# Mutating an antibody Fv against a bacterial calcium-binding protein

The target is a bacterial calcium-binding protein: MGMLGKAELEAMIDEATVDAYNEDEQLTGLLTMLQENLDVPFTTAVLGVEVTVRGVDLTPGGQIVALCSRGSIRQSIEILELPLPTPAPEGAEWIDAYRHWAG

The starting Fv, numbered sequentially along each chain: VH: QVQLVQSGAEVKKPGSSVKVSCKASGGSFIVYALSWVRQAPGQGLEYLGWIKAILDRTKYNEKFKGRVTITADKSTSTAYMELSSLRSEDTAVYYCARLRHSLPQSPRRGAYWGQGTMVTVSS VL: DVVMTQSPLSLPVTLGQPASISCRSSQSLDLESGNTRFYWFQQRPGQSPRRLIYKVSNRDSGVPDRFSGSGSGTDFTLKISRVEAEDVGVYYCMQRLSSLYTFGQGTKLEIK

This is the structural model for those sequences.
């Protein structure tokens, strides 16, 4: 989803990482923007199965994940691999910024 | 250090329109949603809508849909709220505000309100 | 739309005594990650509102620790452990579960 140009994505990244000294702090900044701006909950389909995204979090390995559920089943999916619904949830532009940062 | 500075008070006649400006300084204007909220004398806060300047995207409270228009000029870091077909019950203080926040809390990323703009609608 | 209902609407308090303000939402505001988008704002007489509490219980910078927030689901509370003269004003809860924002009616805190 590339609605934003390079300049806009870099402005978003600059804001998210303004106080960051290293990549770990930059990642935390991007996580914070997703947690604050991505409208949750929302539903999407993964391999034809509807799941509910209830939030985002950071794995110990440094990946931002979507916290997904279906009934009592819980599973984390890397946010960059998550299929988005149409229309995308408000705040999904921060997924594009994170994708750009991650290169 | 982030400031939202609004245009001055206005006196308007019923049926006219008003356009209030809100200039942002000391932080990123285009990245955060900028909201408009009003408060009639002696009343509570009432949400009008928001704009995300980076996306040129708006959302309005259904109560005001059709009468309120929110725009932004990225080159001057200024947002505008226009309310048309004014009635006496539109007399209120109108605020621009950045209601969302970043964590951890810092002066650059905090929640901020403009000083408010009194709009008086009278014959 | 999510309706936010505060109680009481008027709260006279003696200086130095505690105060408690309730806010109830028409639907649960809980999120799986614990990042509930629920806020408290304070509006002192003649001033613009300011944010006191974000994400239910986190104080903004410069907010005294006598203010605390708590709650989950549909029920949220703002407490002031020892009311001071500068606490006079109107307190609003707000939610932003999705892109829709709504405020409670406000609670007017006065020194009696």
């Amino acid at each position: 989803m590339g609605m934003l140009g390079k300049a806009e994505l870099e402005a978003m990244i600059d804001e998210a990482t303004v106080d960051a000294y290293n990549e770990d702090e930059q990642l935390t900044g991007l996580l914070t923007m997703l947690q604050e701006n991505l409208d949750v909950p929302f539903t999407t389909a993964v391999l034809g199965v509807e799941v509910t995204v209830r939030g985002v979090d950071l794995t110990p390995g440094g990946q931002i994940v979507a916290l997904c559920s279906r009934g009592s089943i819980r599973q984390s999916i890397e946010i960059l691999e998550l299929p988005l619904p149409t229309p995308a949830p408000e705040g999904a532009e921060w997924i594009d910024a994170y994708r750009h940062w991650a290169g | 250090q982030v400031q939202l500075v609004q245009s001055g008070a206005e006196v308007k006649k019923p049926g006219s329109s008003v356009k209030v400006s809100c200039k942002a300084s000391g932080g990123s204007f285009i990245v955060y949603a900028l909201s408009w909220v009003r408060q009639a004398p002696g009343q509570g806060l009432e949400y009008l809508g928001w704009i995300k300047a980076i996306l040129d995207r708006t959302k309005y409270n259904e109560k005001f849909k059709g009468r309120v228009t929110i725009t932004a000029d990225k080159s001057t870091s200024t947002a505008y709220m226009e309310l048309s077909s004014l009635r006496s019950e539109d007399t209120a203080v109108y605020y621009c505000a950045r209601l969302r926040h970043s964590l951890p809390q810092s002066p650059r990323r905090g929640a901020y309100w403009g000083q408010g703009t009194m709009v008086t609608v009278s014959s | 739309d999510v309706v936010m209902t505060q109680s009481p609407l008027s709260l006279p308090v003696t200086l130095g005594q505690p105060a408690s303000i309730s806010c109830r939402s028409s639907q649960s505001l809980d999120l799986e990650s614990g990042n509930t988008r629920f806020y408290w704002f304070q509006q002192r007489p003649g001033q613009s509102p300011r944010r006191l509490i974000y994400k239910v219980s986190n104080r903004d910078s410069g907010v005294p620790d006598r203010f605390s927030g708590s709650g989950s689901g549909t029920d949220f509370t703002l407490k002031i452990s020892r009311v001071e003269a500068e606490d006079v004003g109107v307190y609003y809860c707000m939610q932003r579960l999705s892109s829709l924002y709504t405020f409670g009616q406000g609670t007017k805190l006065e020194i009696k």

All structures and binding outcomes here are computed predictions, not measurements.

## Round 1: VH R108Y and VL K55S

The starting Fv is our template, the best design so far. VH R108 in CDR-H3 forms a salt bridge with target E15 and touches V18, while VL K55 in CDR-L2 pairs with target E36.

It seems from the prediction that the R108Y/K55S variant binds about as strongly as the template, which stays. Both salt bridges vanish, but VH L103 now meets target A16 and G29, perhaps compensating.

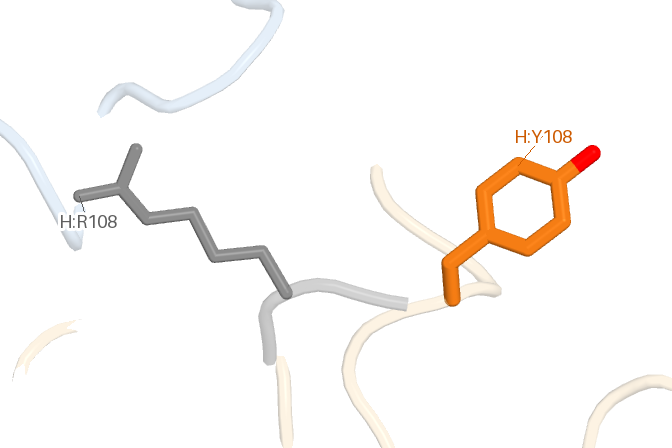
VH R108Y, with the old binder overlaid on the new pose (old side chain gray, new orange); target residues, blue in close-ups, are too distant to appear. These views use one predicted model apiece and draw its polar contacts as dashes; some don't hold up in repeat predictions, and the text doesn't count them.

## Round 2: VH L103Y and VL S33W

VH L103 in CDR-H3 grazes target T32, and VL S33 in CDR-L1 skims target R54, G55, V56 and L67.

In silico, L103Y with S33W should not alter affinity, so neither is kept. The tyrosine makes little contact. The tryptophan rests against target Q35, R54, G55 and L67, yet the pair gains nothing evident from this packing.

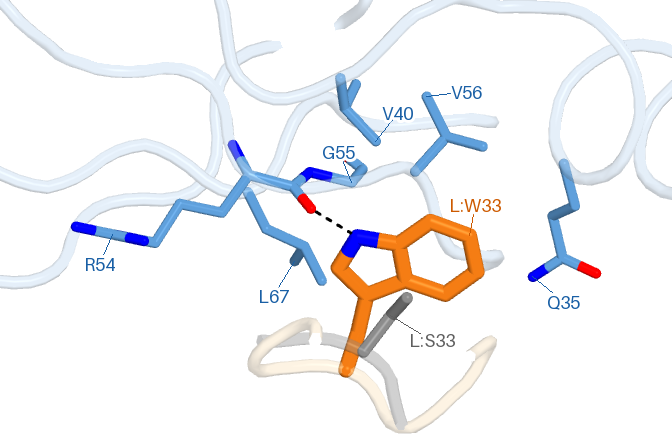
VL S33W beside target Q35, R54, G55 and L67.

## Round 3: VH S28K and VL L31F

VH S28 in CDR-H1 touches target E15, and VL L31 in CDR-L1 lies against target V40.

The binder bearing S28K and L31F is predicted to stick about as well as the template, which remains. Both larger side chains keep their old partners, and the lysine forms no salt bridge.

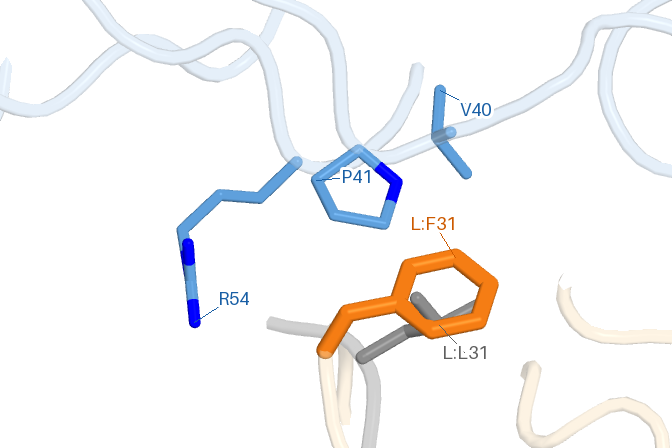
VL L31F with target V40, P41 and R54.

## Round 4: VH R100L and VH Q105W

Consider R100L and Q105W, both in CDR-H3. VH R100 only brushes target E36 and N37, and VH Q105 has no stable partner.

Relative to the template, predicted affinity is raised, and both mutations are carried forward. The leucine leans on target E36. The tryptophan covers target D19, A20, E25, T28 and G29 and hydrogen-bonds to the V18 backbone. Burying this partly helical patch under a broad ring plausibly helps, though neither mutation is tested alone.

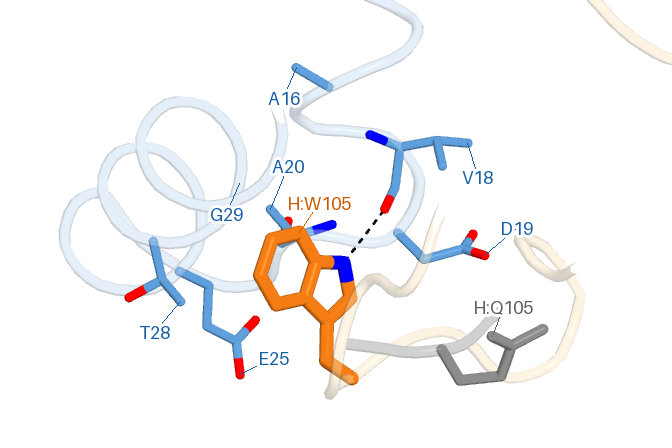
VH Q105W near target V18, D19, E25 and T28, with the old binder overlaid on the new pose.

## Round 5: VH L55Y and VH S106G

VH L55 in CDR-H2 sits against target L4 and E93, and VH S106 in CDR-H3 hydrogen-bonds to target D19.

Engineered into the template, L55Y and S106G loosen predicted binding and are dropped. The tyrosine adds hydrogen bonds to target E90 and E93, but glycine loses the bond to D19, and VH W105 loses its bond to target V18. A more flexible CDR-H3 may outweigh the additions.

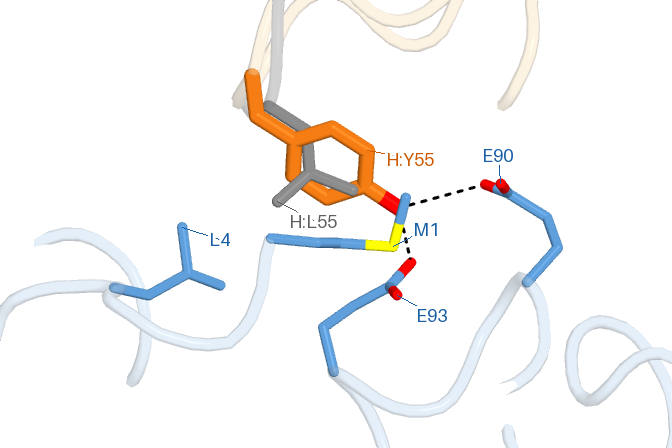
VH L55Y with target M1, L4, E90 and E93.

## Round 6: VH Y32K and VL E32V

VH Y32 in CDR-H1 hydrogen-bonds to target E15 and contacts M33. VL E32 in CDR-L1 forms salt bridges with target R54 and R74 and touches L67.

The modelled Y32K/E32V variant seems to bind less strongly than the template and is set aside. The lysine pairs with target E15, while the valine touches R54 and L67 without salt bridges. Losing the tyrosine ring may hurt, or valine may be too small to repay the lost charge pairs through packing.

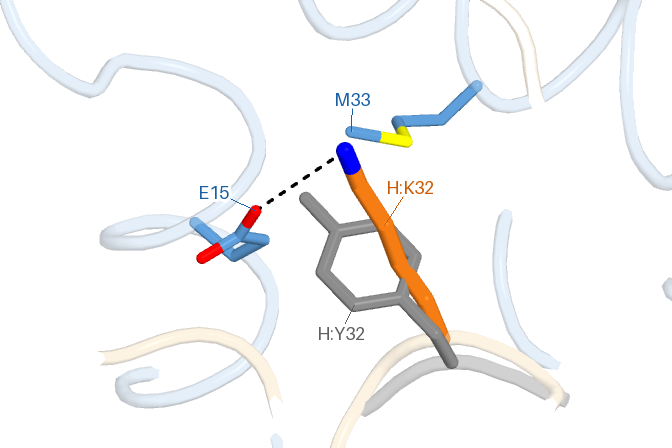
VH Y32K with target E15 and M33.

## Round 7: VH K52H and VL R37V

VH K52 in CDR-H2 forms salt bridges with target E90 and E93. VL R37 in CDR-L1 hydrogen-bonds to the target backbone at Q35 and L38.

In silico, K52H with R37V should lower affinity sharply, so the template stands. No reliable pose emerges from which to read contacts. Histidine, shorter and mostly neutral, probably serves the acidic pair poorly, and valine's side chain cannot hydrogen-bond. Either could contribute.

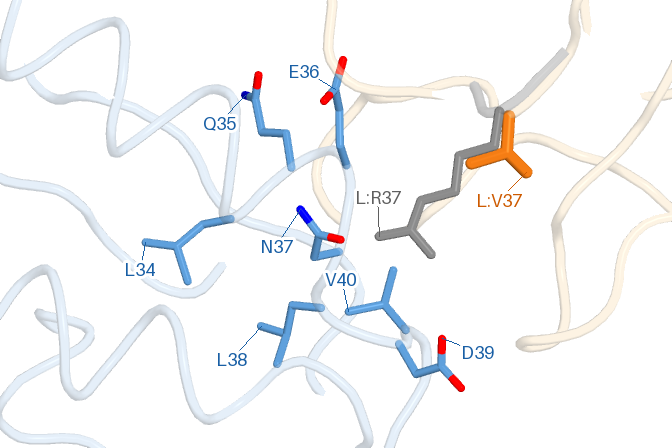
VL R37V overlaid on the earlier design's pose, beside target L34 through V40.

## Round 8: VL S33R and VL S98T

VL S33 lightly touches target V56 and L67, and VL S98 in CDR-L3 grazes target D39.

The binder bearing S33R and S98T is expected to stick about as well as the template, and is not retained. The threonine still makes little contact. The arginine gains a salt bridge to target D57, which may only repay the cost of removing water from the charges.

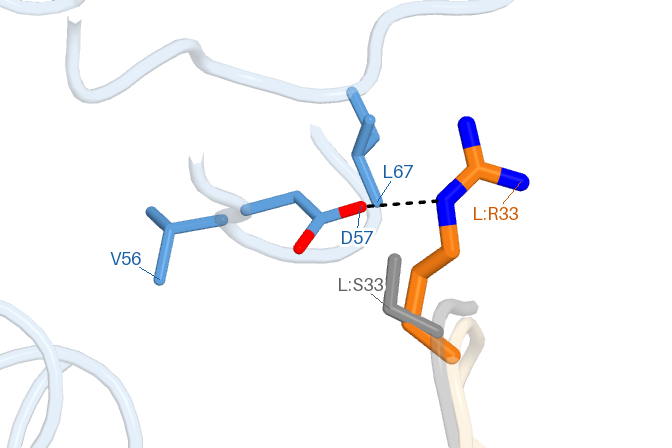
VL S33R with target V56, D57 and L67.

## Round 9: VL R37N and VL K55N

Consider R37N and K55N. VL R37 bonds to the backbone of target Q35 and L38, and VL K55 now hydrogen-bonds to Q35.

Computed affinity is neither clearly raised nor lowered, and the template stays. The asparagines make none of those bonds, so VL R37 appears dispensable here. That casts suspicion on VH K52H in round 7, although valine may be less tolerable than asparagine at VL 37.

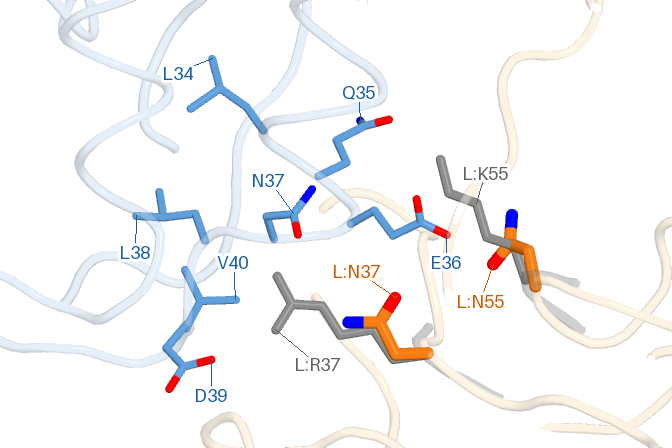
VL R37N and K55N beside target L34 through V40.

## Round 10: VH V31L and VH L103G

VH V31 in CDR-H1 nestles among target A11, M12, E15 and W94. VH L103 lies across target A16, G29 and T32.

Built into the template, V31L and L103G weaken modelled binding and are discarded. The new leucine keeps only target A11, and the glycine scarcely reaches T32. Both sites lose packing against helices, probably one through excess bulk and the other through too little.

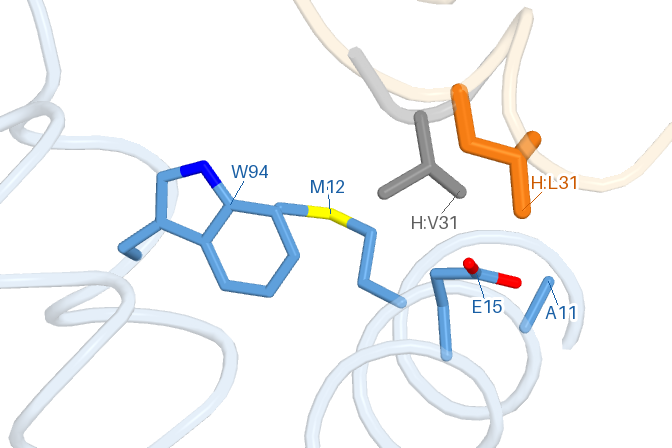
VH V31L with target A11, M12, E15 and W94.

## Round 11: VH W105Y and VL S98Q

VH W105 covers the patch around target E25 and T28 and bonds to the V18 backbone. VL S98 hardly reaches target D39.

It seems that the W105Y/S98Q variant binds more strongly in the prediction, and it becomes the template. The tyrosine covers the same patch, bonding instead to the backbone of target A16. The longer glutamine hydrogen-bonds to the target backbone at V40 and P41. Its reach may help, but the credit cannot be divided.

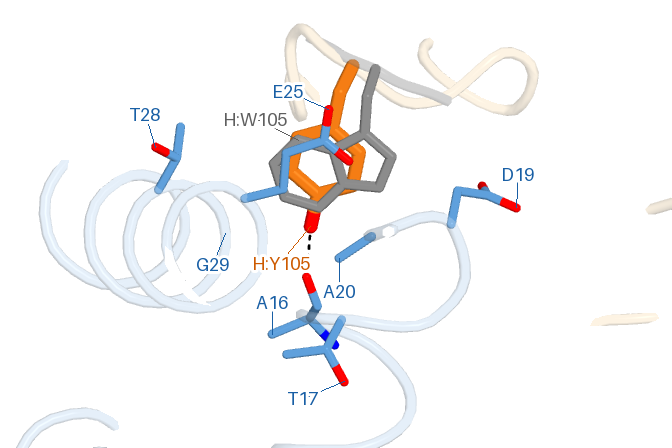
VH W105Y with target A16, D19, E25, T28 and G29.

## Round 12: VH H101G and VL E32W

VH H101 in CDR-H3 skims target E15 and E36. VL E32 pairs with target R54 and touches L67.

In silico, H101G with E32W should raise affinity, and both join the template. The glycine backbone hydrogen-bonds to target E36, perhaps because the loop can approach more closely. The tryptophan spreads over target Q35, V40, G55, V56 and L67 and bonds to the V56 backbone. Unlike valine, it may cover enough of this largely nonpolar surface to offset the lost salt bridge.

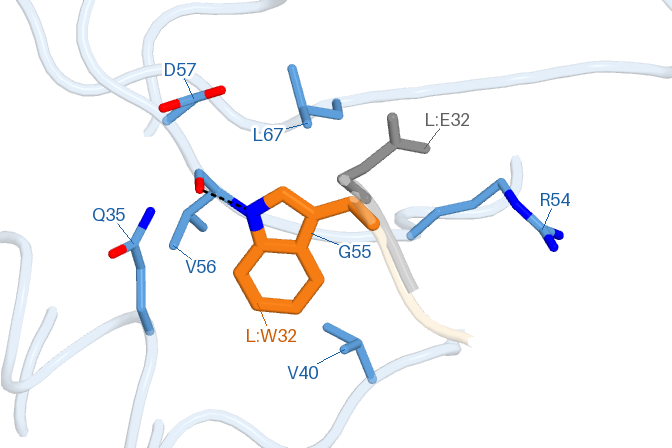
VL E32W with target Q35, V40, G55, V56 and L67.

## Round 13: VH Y32I and VH S106R

VH Y32 contacts target M33 and hydrogen-bonds to E15, while VH S106 bonds to target D19.

The binder bearing Y32I and S106R is predicted to stick worse than the template and is dropped. Both hydrogen bonds disappear, as do those from VH S102 to target E36, though the arginine bonds to the target V18 backbone. Together with rounds 5 and 6, this suggests that the original hydroxyl side chains matter, without isolating either.

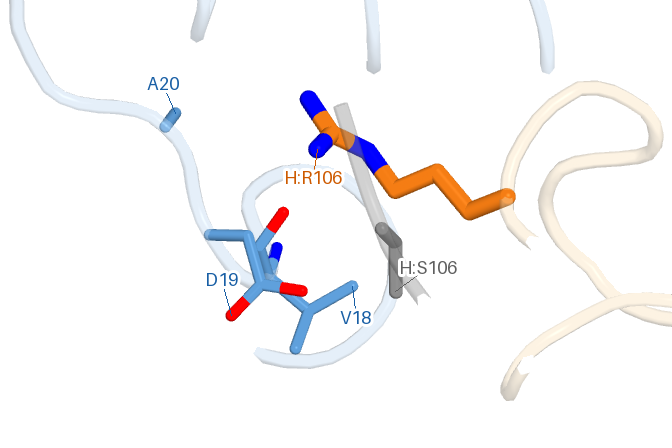
VH S106R with target V18, D19 and A20.

## Round 14: VH D56E and VH Y105K

Consider D56E and Y105K. VH D56 in CDR-H2 has no lasting target contact, and VH Y105 now rests on target E25 and T28.

Expected affinity is lowered, so the template is unchanged. Neither new residue holds a target contact, despite acidic groups near the lysine. Lost aromatic packing is the likelier cause.

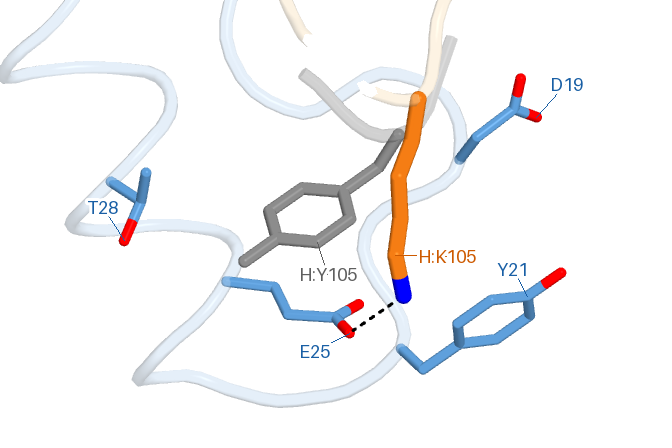
VH Y105K with target D19, Y21, E25 and T28.

## Round 15: VH S102F and VL R96K

VH S102 in CDR-H3 hydrogen-bonds to target E36 through both backbone and side chain. VL R96 in CDR-L3 bonds to that glutamate's backbone.

Engineered into the template, S102F and R96K loosen computed binding and are not kept. The phenylalanine touches target T32 and E36 without hydrogen bonds. The lysine keeps the backbone bond and pairs with target D39, but VL Q98 releases target V40 and P41. The lost hydrogen bonds probably outweigh the gains.

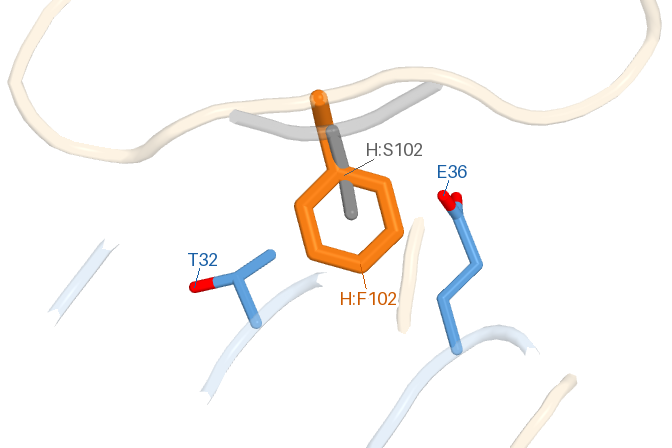
VH S102F with target T32 and E36.

## The resulting design

The best design is the round 12 template, carrying VH R100L, H101G and Q105Y with VL E32W and S98Q. It is predicted to bind far better than the start, with a confidently modelled interface.

Its sequence: VH: QVQLVQSGAEVKKPGSSVKVSCKASGGSFIVYALSWVRQAPGQGLEYLGWIKAILDRTKYNEKFKGRVTITADKSTSTAYMELSSLRSEDTAVYYCARLLGSLPYSPRRGAYWGQGTMVTVSS VL: DVVMTQSPLSLPVTLGQPASISCRSSQSLDLWSGNTRFYWFQQRPGQSPRRLIYKVSNRDSGVPDRFSGSGSGTDFTLKISRVEAEDVGVYYCMQRLQSLYTFGQGTKLEIK

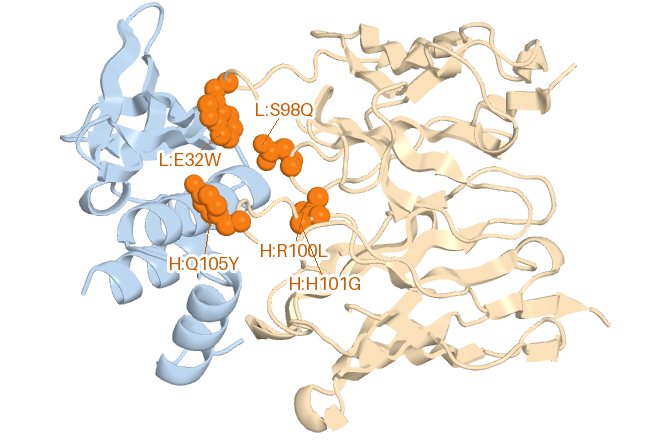
The final complex, with the target pale blue, the binder pale orange and side chains that differ from the start as orange spheres.

## What this target wants

The predictions favor aromatic rings at two sites: tyrosine at VH 105 against target E25 and T28, and tryptophan at VL 32 over target V40, V56 and L67. Aliphatic packing comes from a compact valine at VH 31 and a leucine at VH 103.

They also favor well-placed hydrogen bonds: VH Y32 to target E15, VH G101 and S102 to target E36, VH S106 to target D19, and VL Q98 to the target backbone. Positive side chains at VH 52 and 57 complement target E90 and E93.

Because the mutations come in pairs, these preferences are inferences. They argue against replacing the rings with lysine, disturbing the CDR-H3 serines or removing the charge at VH 52, and against assuming that extra bulk or another salt bridge will raise predicted affinity.